# Redesigning a nanobody against toxin HicA

The target is toxin HicA from Candidatus Buchananbacteria: MGHYANVKSKKFIRFLKALANKNPDLELSGGGRHPYKLACIHNGESIPIPSGHAEINKHIVKDIKDYLVEWGICSEEYFDNSV

The starting nanobody, numbered sequentially along its chain: EVQLVESGGGLVQPGGSLRLSCTASGMISDRNIMGWYRQAPGNQRELAATIWSSGGLDYADSVKGRFTISRDKNTVYLQMNSLKPEDTAVYYCHLIDYRRGGPQLEYWGQGTQVTVSS

Predicted complex (target, then binder):
């Protein structure tokens, strides 16, 4: 699977912020001293977002997508068209 | 209860190498991130490298190409090559367990000193 090659960290964070803004069940927190973190308000689960690199590893992007889809935040097709 | 046991720090000349290791004891889920943060005197703790259970790697730009992180189950290794005086810091093993069914859990090791000096 060649999906999610060359995902830029700043652009990806911007996309996640937009998702959280329009989806009240999704919380994006962090920045500054702490890494960014996505959380689902309903089930208490969370996943960290990488912060050390200009591009995000494709396997990490896939992990984050899987959580967003399983949480009902967006479809896989929507994610793939946006990232 | 998870404990992180670190080893491998020390004193080395510029251009030298060191290998850090950290073992997580206790139960962690298959959804986790292990790695290393470092803190030089007077500075904030910063990422050096992490490896995700999914195989994802995350390196600070300052160490990319010189440091290699790897893992064998619950043991993480940091191979540090071409060391510079700027790499002098306390290196802390770090674990995030982003398990299903609850909030993530975060653990830190006690730290190991790496000193790069001529």
């Amino acid at each position: 699977m060649g999906h999610y090659a060359n995902v830029k960290s700043k652009k990806f964070i911007r996309f996640l912020k937009a998702l959280a803004n329009k989806n009240p069940d999704l919380e994006l927190s962090g920045g500054g001293r702490h890494p960014y973190k996505l959380a689902c308000i309903h089930n208490g689960e969370s996943i960290p977002i990488p912060s050390g690199h200009a591009e995000i590893n494709k396997h990490i992007v896939k992990d984050i997508k899987d959580y967003l889809v399983e949480w009902g935040i967006c479809s896989e097709e929507y994610f793939d068209n946006s990232v | 209860e998870v404990q992180l046991v670190e080893s491998g720090g020390g004193l080395v000349q510029p251009g030298g190498s060191l290998r850090l290791s950290c073992t997580a004891s206790g139960m962690i889920s298959d959804r986790n991130i292990m790695g290393w943060y470092r803190q030089a005197p007077g500075n904030q703790r910063e990422l050096a490298a992490t490896i995700w259970s999914s195989g994802g790697l995350d390196y600070a730009d300052s160490v990319k190409g010189r440091f290699t992180i790897s893992r064998d189950k619950n043991t993480v290794y940091l191979q540090m090559n071409s060391l510079k005086p700027e790499d002098t810091a306390v290196y802390y093993c770090h674990l995030i367990d982003y398990r299903r069914g609850g909030p993530q859990l975060e653990y830190w090791g006690q730290g190991t000193q790496v000193t790069v000096s001529s």

Plausible as they may seem, all structures and binding effects here are computed predictions, not measurements.

## CDR2 and the flank of CDR3

What verdict would you give G56S/P103T for binding the target? Prediction: very unfavourable; binding falls steeply. Binder G56, in CDR2, grazes target N57, H59 and I60, while P103, in CDR3, brushes target G44. The variant cannot be placed reliably. Glycine and proline both shape loops, so either substitution could disturb the backbone.

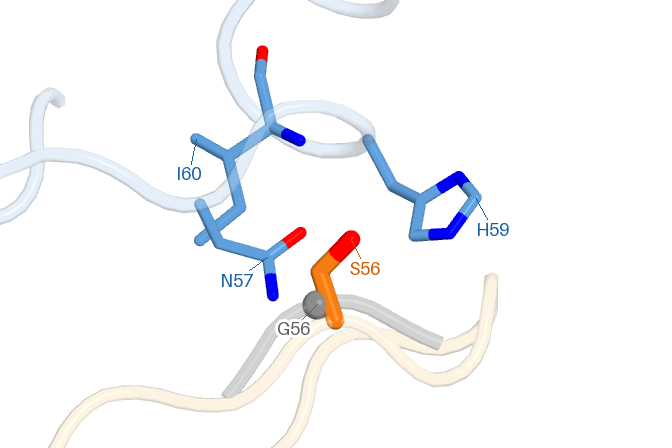
G56S laid onto the earlier pose near target N57, H59 and I60, with the old side chain gray, the new one orange and target residues blue. In every panel, a dashed line is a polar contact in that particular model; only those that persist from model to model count as bonds in the text.

Does D58M improve complementarity with the target? Prediction: no, binding is much worse. Binder D58, in CDR2, rests against target P50 and hydrogen-bonds to the target's S51 backbone. Methionine cannot keep that bond, and in this setting no dependable complex emerges.

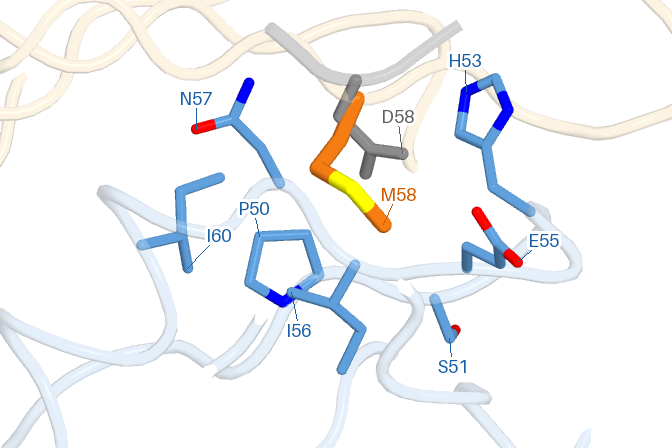
D58M among target P50, S51, H53 and I60.

## CDR3 along the target's strands

Would you expect Q104N to loosen the binder's hold? Prediction: yes, greatly. Binder Q104 lies against target K37 and hydrogen-bonds to target S46. Asparagine offers the same amide on a shorter stalk and may fall short of these partners; the binding mode becomes uncertain.

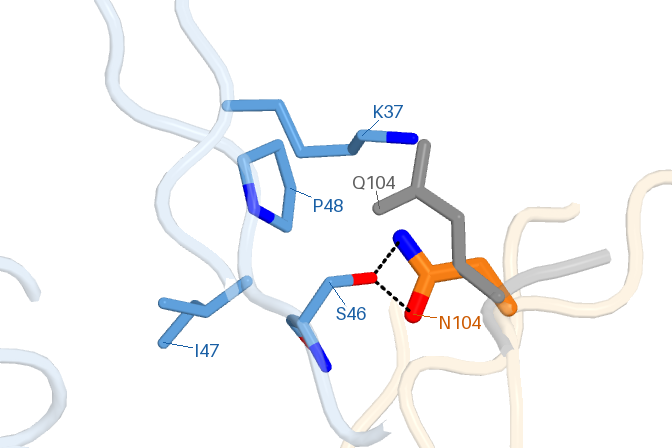
Q104N beside target K37 and S46.

How would you judge R100H/G102K/Q104K, all in CDR3? Prediction: very unfavourable; binding drops sharply, with no trustworthy pose. Binder R100 forms salt bridges with target E45 and E70, which a shorter, mostly neutral histidine would struggle to keep. One new lysine replaces a glycine skimming target N43 to S46, and the other brings positive charge near target K37. Any of these could contribute.

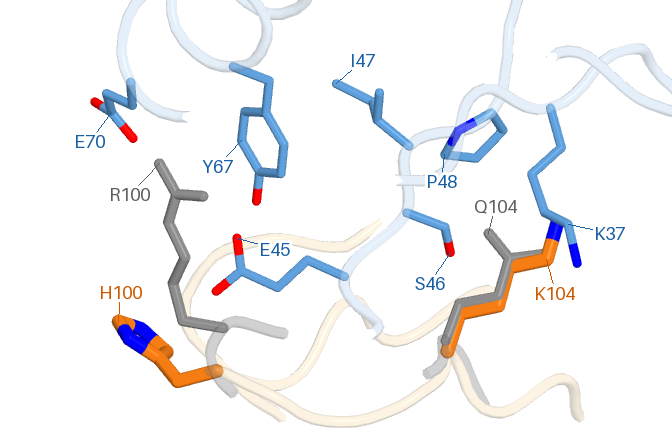
Q104K and R100H laid onto the earlier pose, with target K37, E45, Y67 and E70.

Does R99I give a better fit? Prediction: no, binding worsens, and the model cannot settle on a placement. Binder R99 only grazes target E45, so direct contacts explain little. Its charge may help near that acidic residue, or branched isoleucine may alter the loop.

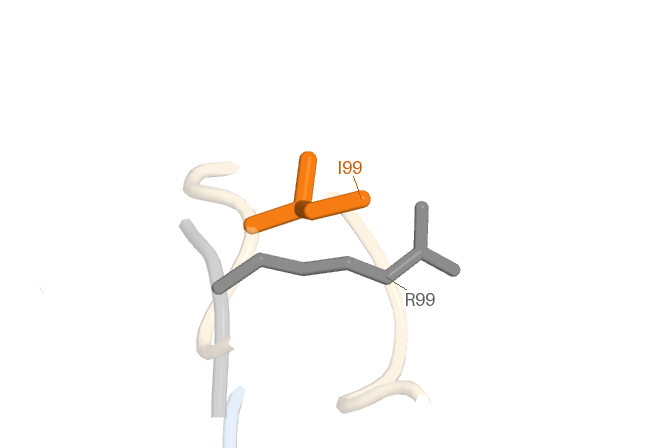
R99I, with no target residue close enough to be drawn.

## Around the target's P48 and P50

Would L57I/D58M/Y98M weaken the grip? Prediction: no, it tightens greatly, and this becomes the working design. Binder I57 remains peripheral. M58 gives up the aspartate's hydrogen bond but contacts target P50, H53 and I60, a largely nonpolar surface suited to methionine. In CDR3, M98 still meets target I47 and P48, though it loses tyrosine's hydrogen bond to target D63. Elsewhere, binder R31 gains a salt bridge to target E70, and binder W52 trades target P48 for D63.

D58M alone fares badly, so its effect evidently depends on its companions. No single substitution can take the credit.

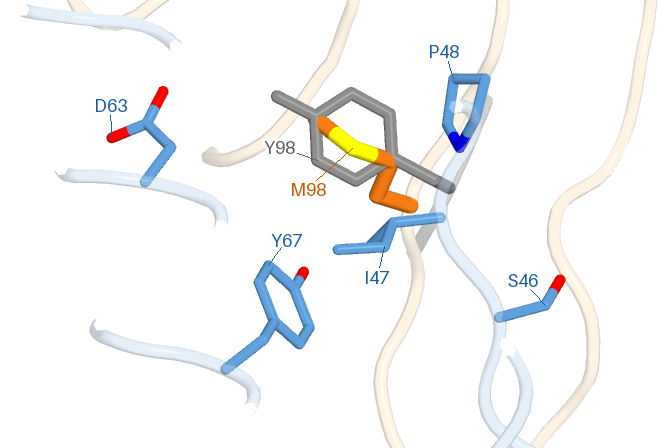
Y98M with target I47, P48, D63 and Y67.

What is your verdict on G56V/M98Y? Prediction: strongly unfavourable; binding goes far down, and the pose is unreliable. Valine adds a branched side chain where the binder's glycine skirts target H59 and I60. Restoring tyrosine puts a ring back beside target I47 and P48. Crowding at either site is possible.

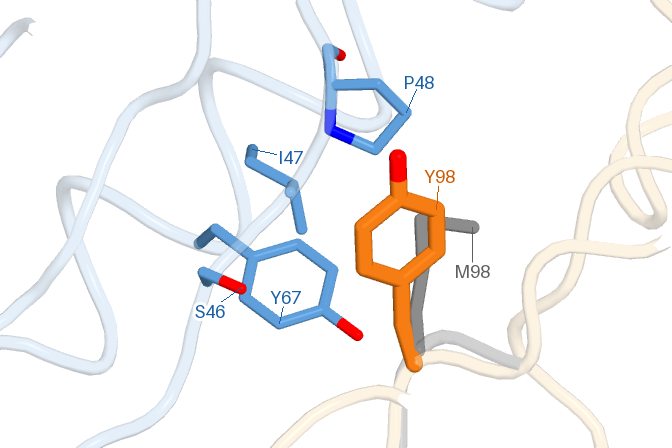
M98Y laid onto the earlier pose near target I47, P48 and Y67.

Does M58T/G101Y improve the match between the surfaces? Prediction: no, binding suffers badly, and no convincing complex forms. Threonine probably cannot span target P50, H53 and I60 as methionine does. Binder G101 hydrogen-bonds through its backbone to target E45, and tyrosine may disfavour the loop shape that allows this.

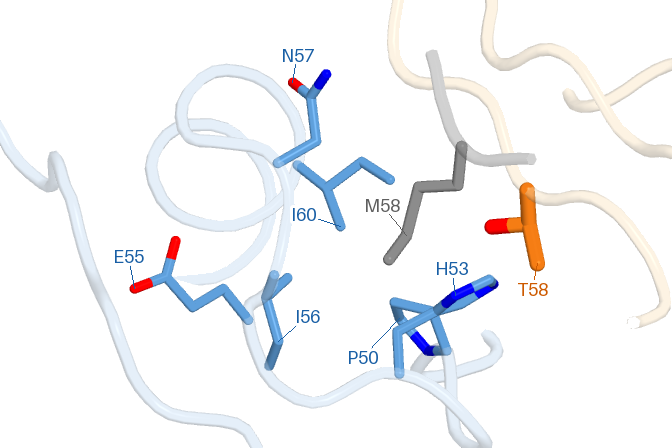
M58T facing target P50, H53 and I60.

## The helix contact and positions 59 and 104

Would you expect R31Y, in CDR1, to loosen the hold? Prediction: yes, severely, leaving the placement in doubt. Binder R31 leans on target Y67 and pairs with target E70, both in a helix. Tyrosine removes the charge and substitutes a rigid ring for a flexible chain, which may fit poorly here.

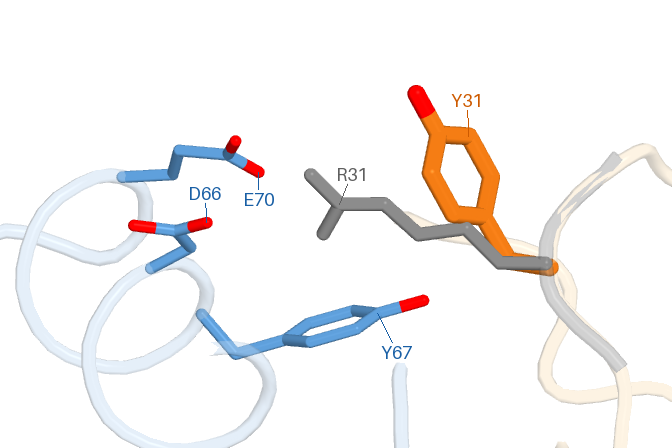
R31Y laid onto the earlier pose beside target D66, Y67 and E70.

How would you rate Y59S/Q104L? Prediction: favourable; binding goes up, and both substitutions join the working design. Binder S59, in CDR2, keeps the backbone hydrogen bond to target H53. L104 loses glutamine's side-chain bond to target S46 but retains the backbone one and settles against target S46 and I47. Binder M58 also reaches target I56. Added nonpolar contact is a plausible cause, though neither substitution is tested alone.

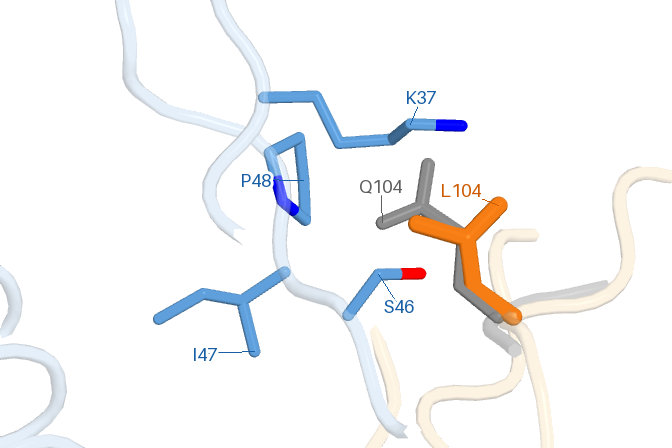
Q104L against target S46 and I47.

Does R31K/S59G improve complementarity? Prediction: no, binding is essentially unchanged, so the working design stands. Binder K31 loses the salt bridge to target E70 and only brushes target Y67. G59 preserves the backbone bond to target H53, and binder W52 regains target P48. That salt bridge therefore looks dispensable, at least in this combination.

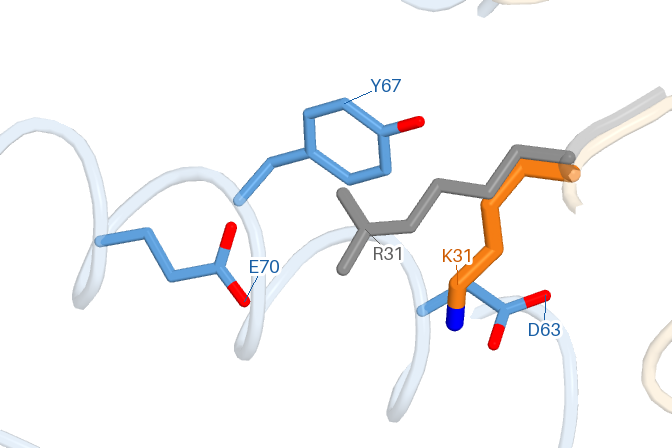
R31K near target D63, Y67 and E70.

Would G56F/L104T relax the binder's grip? Prediction: yes, drastically, and no pose is credible. Phenylalanine puts a large ring in place of the binder's glycine near target H59 and I60. Threonine offers less nonpolar surface than leucine to target S46 and I47. Both could hurt.

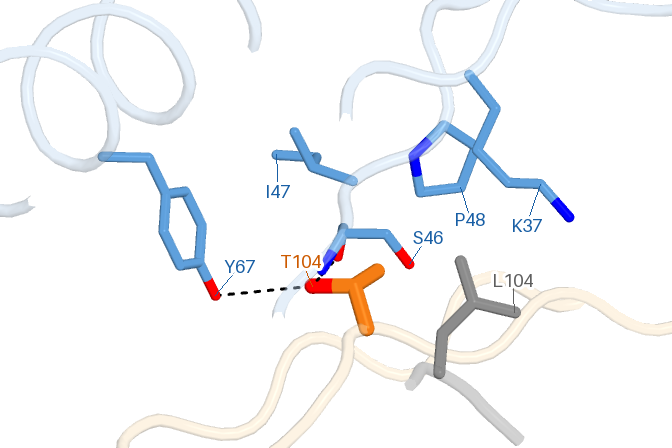
L104T beside target K37, S46 and I47.

What verdict does S59I/R99L/G101D deserve? Prediction: very unfavourable; binding plunges, and the arrangement is unresolved. Binder position 59 binds through its backbone, so isoleucine has no obvious contact to offer. The other substitutions remove a positive charge and add a negative one near target E45, which suggests repulsion, although their effects cannot be separated.

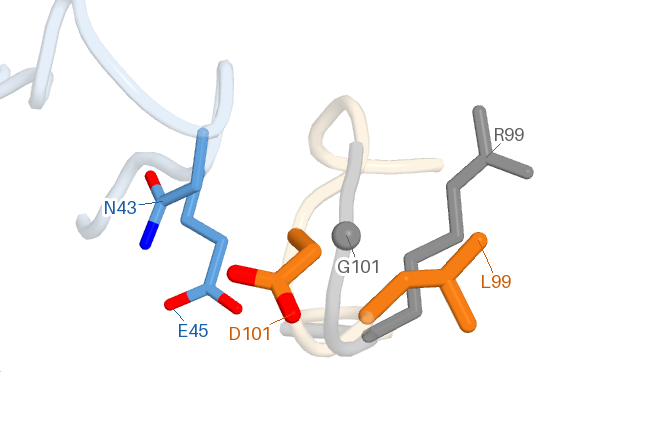
G101D and R99L laid onto the earlier pose near target N43 and E45.

Does L104Y make the surfaces fit better? Prediction: yes, binding improves, and the working design takes the tyrosine. Binder Y104 keeps the backbone bond to target S46 and the contacts with target S46 and I47, while extending to target K37 and P48. Its broad ring probably covers more of these strands, including the hydrocarbon stem of the lysine. As the only substitution, it earns the credit.

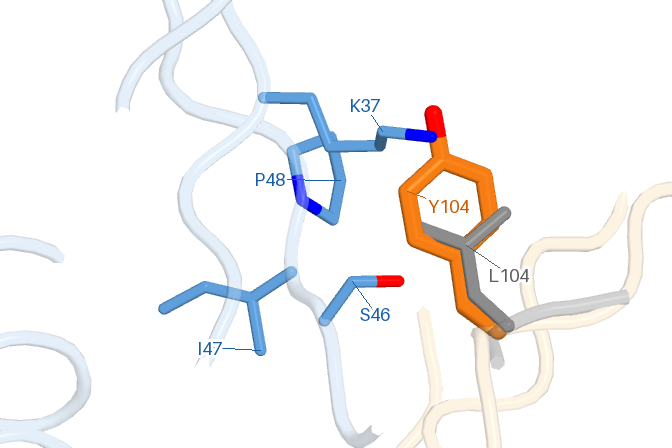
L104Y across target K37, S46, I47 and P48.

## CDR3 and its neighbouring loops

Would you expect I96H/R100K/G102R to weaken the hold? Prediction: yes, by a wide margin, with no reliable placement. Histidine puts a polar ring where binder I96 meets target P48. Lysine keeps the charge at 100 but may not bridge target E45 and E70 as arginine does. Arginine at 102 adds bulk beside target G44. The culprit is unclear.

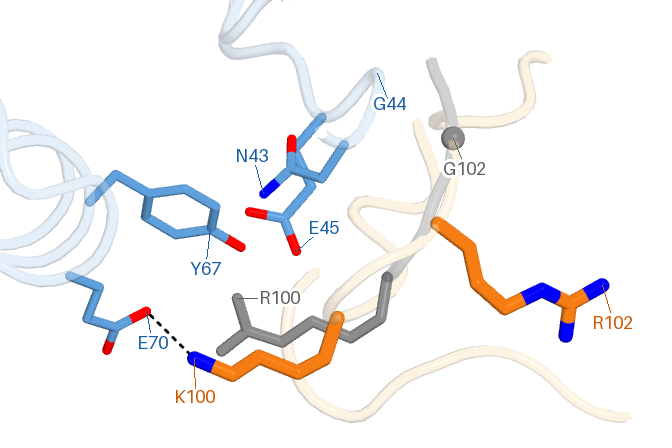
G102R and R100K with target N43, G44, E45 and E70.

How would you judge G56L/M98W? Prediction: strongly unfavourable; binding falls far, and the complex is poorly defined. Leucine enlarges the binder's glycine near target I60, and tryptophan may be too bulky for methionine's place against target I47 and P48. Every replacement of G56 fares badly, but always alongside another substitution.

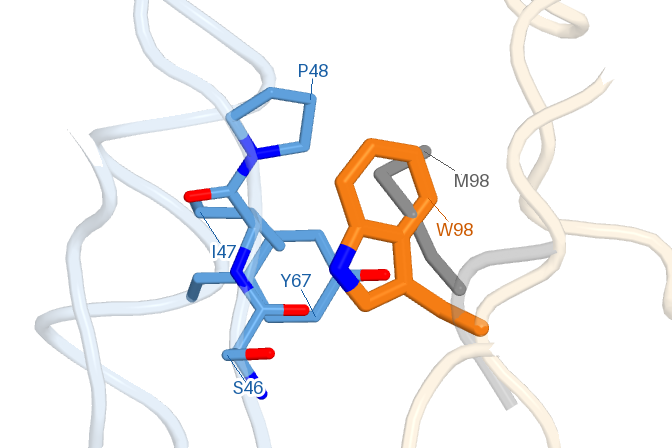
M98W laid onto the earlier pose near target I47, P48 and Y67.

Does M58D/M98L/Y104S improve complementarity? Prediction: no, binding worsens. Binder D58 keeps target P50 but loses H53, I56, N57 and I60. L98 holds target I47 and gains a backbone bond to Y67, but leaves P48. S104 hydrogen-bonds to target S46 without the ring's broad coverage. Although binder W52 picks up target I47 and P48, the new contacts apparently cannot repay the lost packing.

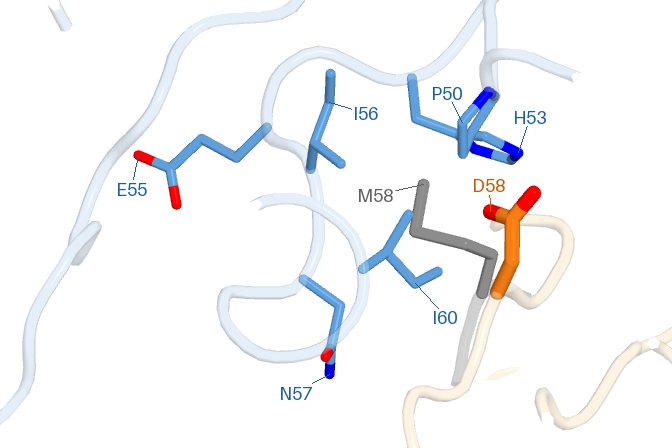
M58D with target P50, H53, I56, N57 and I60.

Would I96N loosen the hold? Prediction: yes, greatly. Binder N96 still touches target P48, but binder W52 loses target P50. A polar amide is probably a poor partner for proline's hydrocarbon ring, and isoleucine may also help position the neighbouring CDR2.

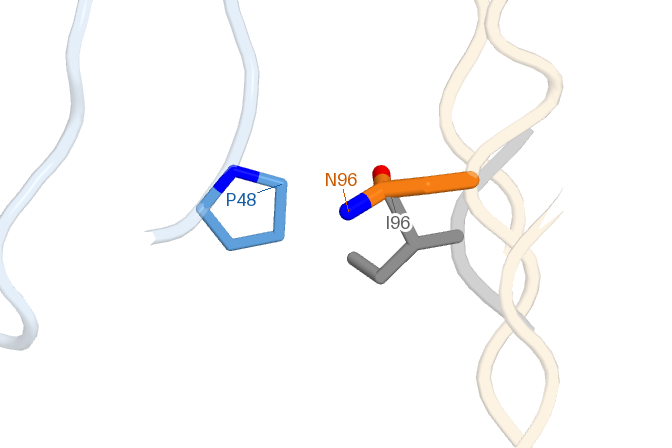
I96N beside target P48.

What verdict would you give R31I/Y104W? Prediction: very unfavourable; binding goes down sharply. Binder I31 keeps target Y67 but loses the salt bridge to E70. W104 covers the same target residues as tyrosine but loses the backbone bond to S46, while binder W52 gains target I47. Since R31K/S59G tolerates losing that salt bridge, a displaced backbone at 104 or a poor fit of isoleucine at 31 may matter more.

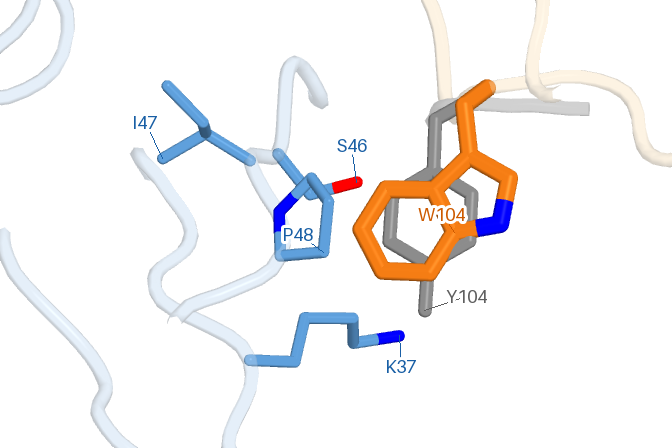
Y104W against target K37, S46, I47 and P48.

## What HicA wants from a binder

The best design overall carries L57I/D58M/Y59S/Y98M/Q104Y. It has a confidently modelled interface and is predicted to bind far better than the start.

Its sequence: EVQLVESGGGLVQPGGSLRLSCTASGMISDRNIMGWYRQAPGNQRELAATIWSSGGIMSADSVKGRFTISRDKNTVYLQMNSLKPEDTAVYYCHLIDMRRGGPYLEYWGQGTQVTVSS

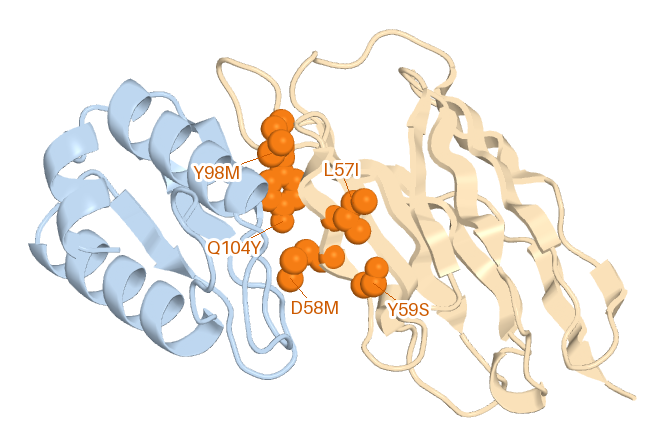
The whole final complex, with the target pale blue, the binder pale orange and side chains that differ from the start as orange spheres.

The predictions favour nonpolar coverage of the target's I47, P48, P50 and I60. On the binder, that means isoleucine at 96, tyrosine at 104, and methionines at 58 and 98, which succeed together in a set with I57. Binder I33 and W52 also contact this surface, and S54 hydrogen-bonds to target D63, though these three are never varied.

Around that core, the predictions favour keeping binder R100 between target E45 and E70, and preserving backbone hydrogen bonds from binder 59, 101 and 104 to target H53, E45 and S46. Binder position 31 appears to suit a flexible, positive side chain.

The clearest things to avoid are asparagine at binder 96 or 104, tyrosine at 31, isoleucine at 99, and D58M on its own. Replacing the binder's glycines at 56, 101 and 102 also looks risky, although that evidence comes only from combined substitutions.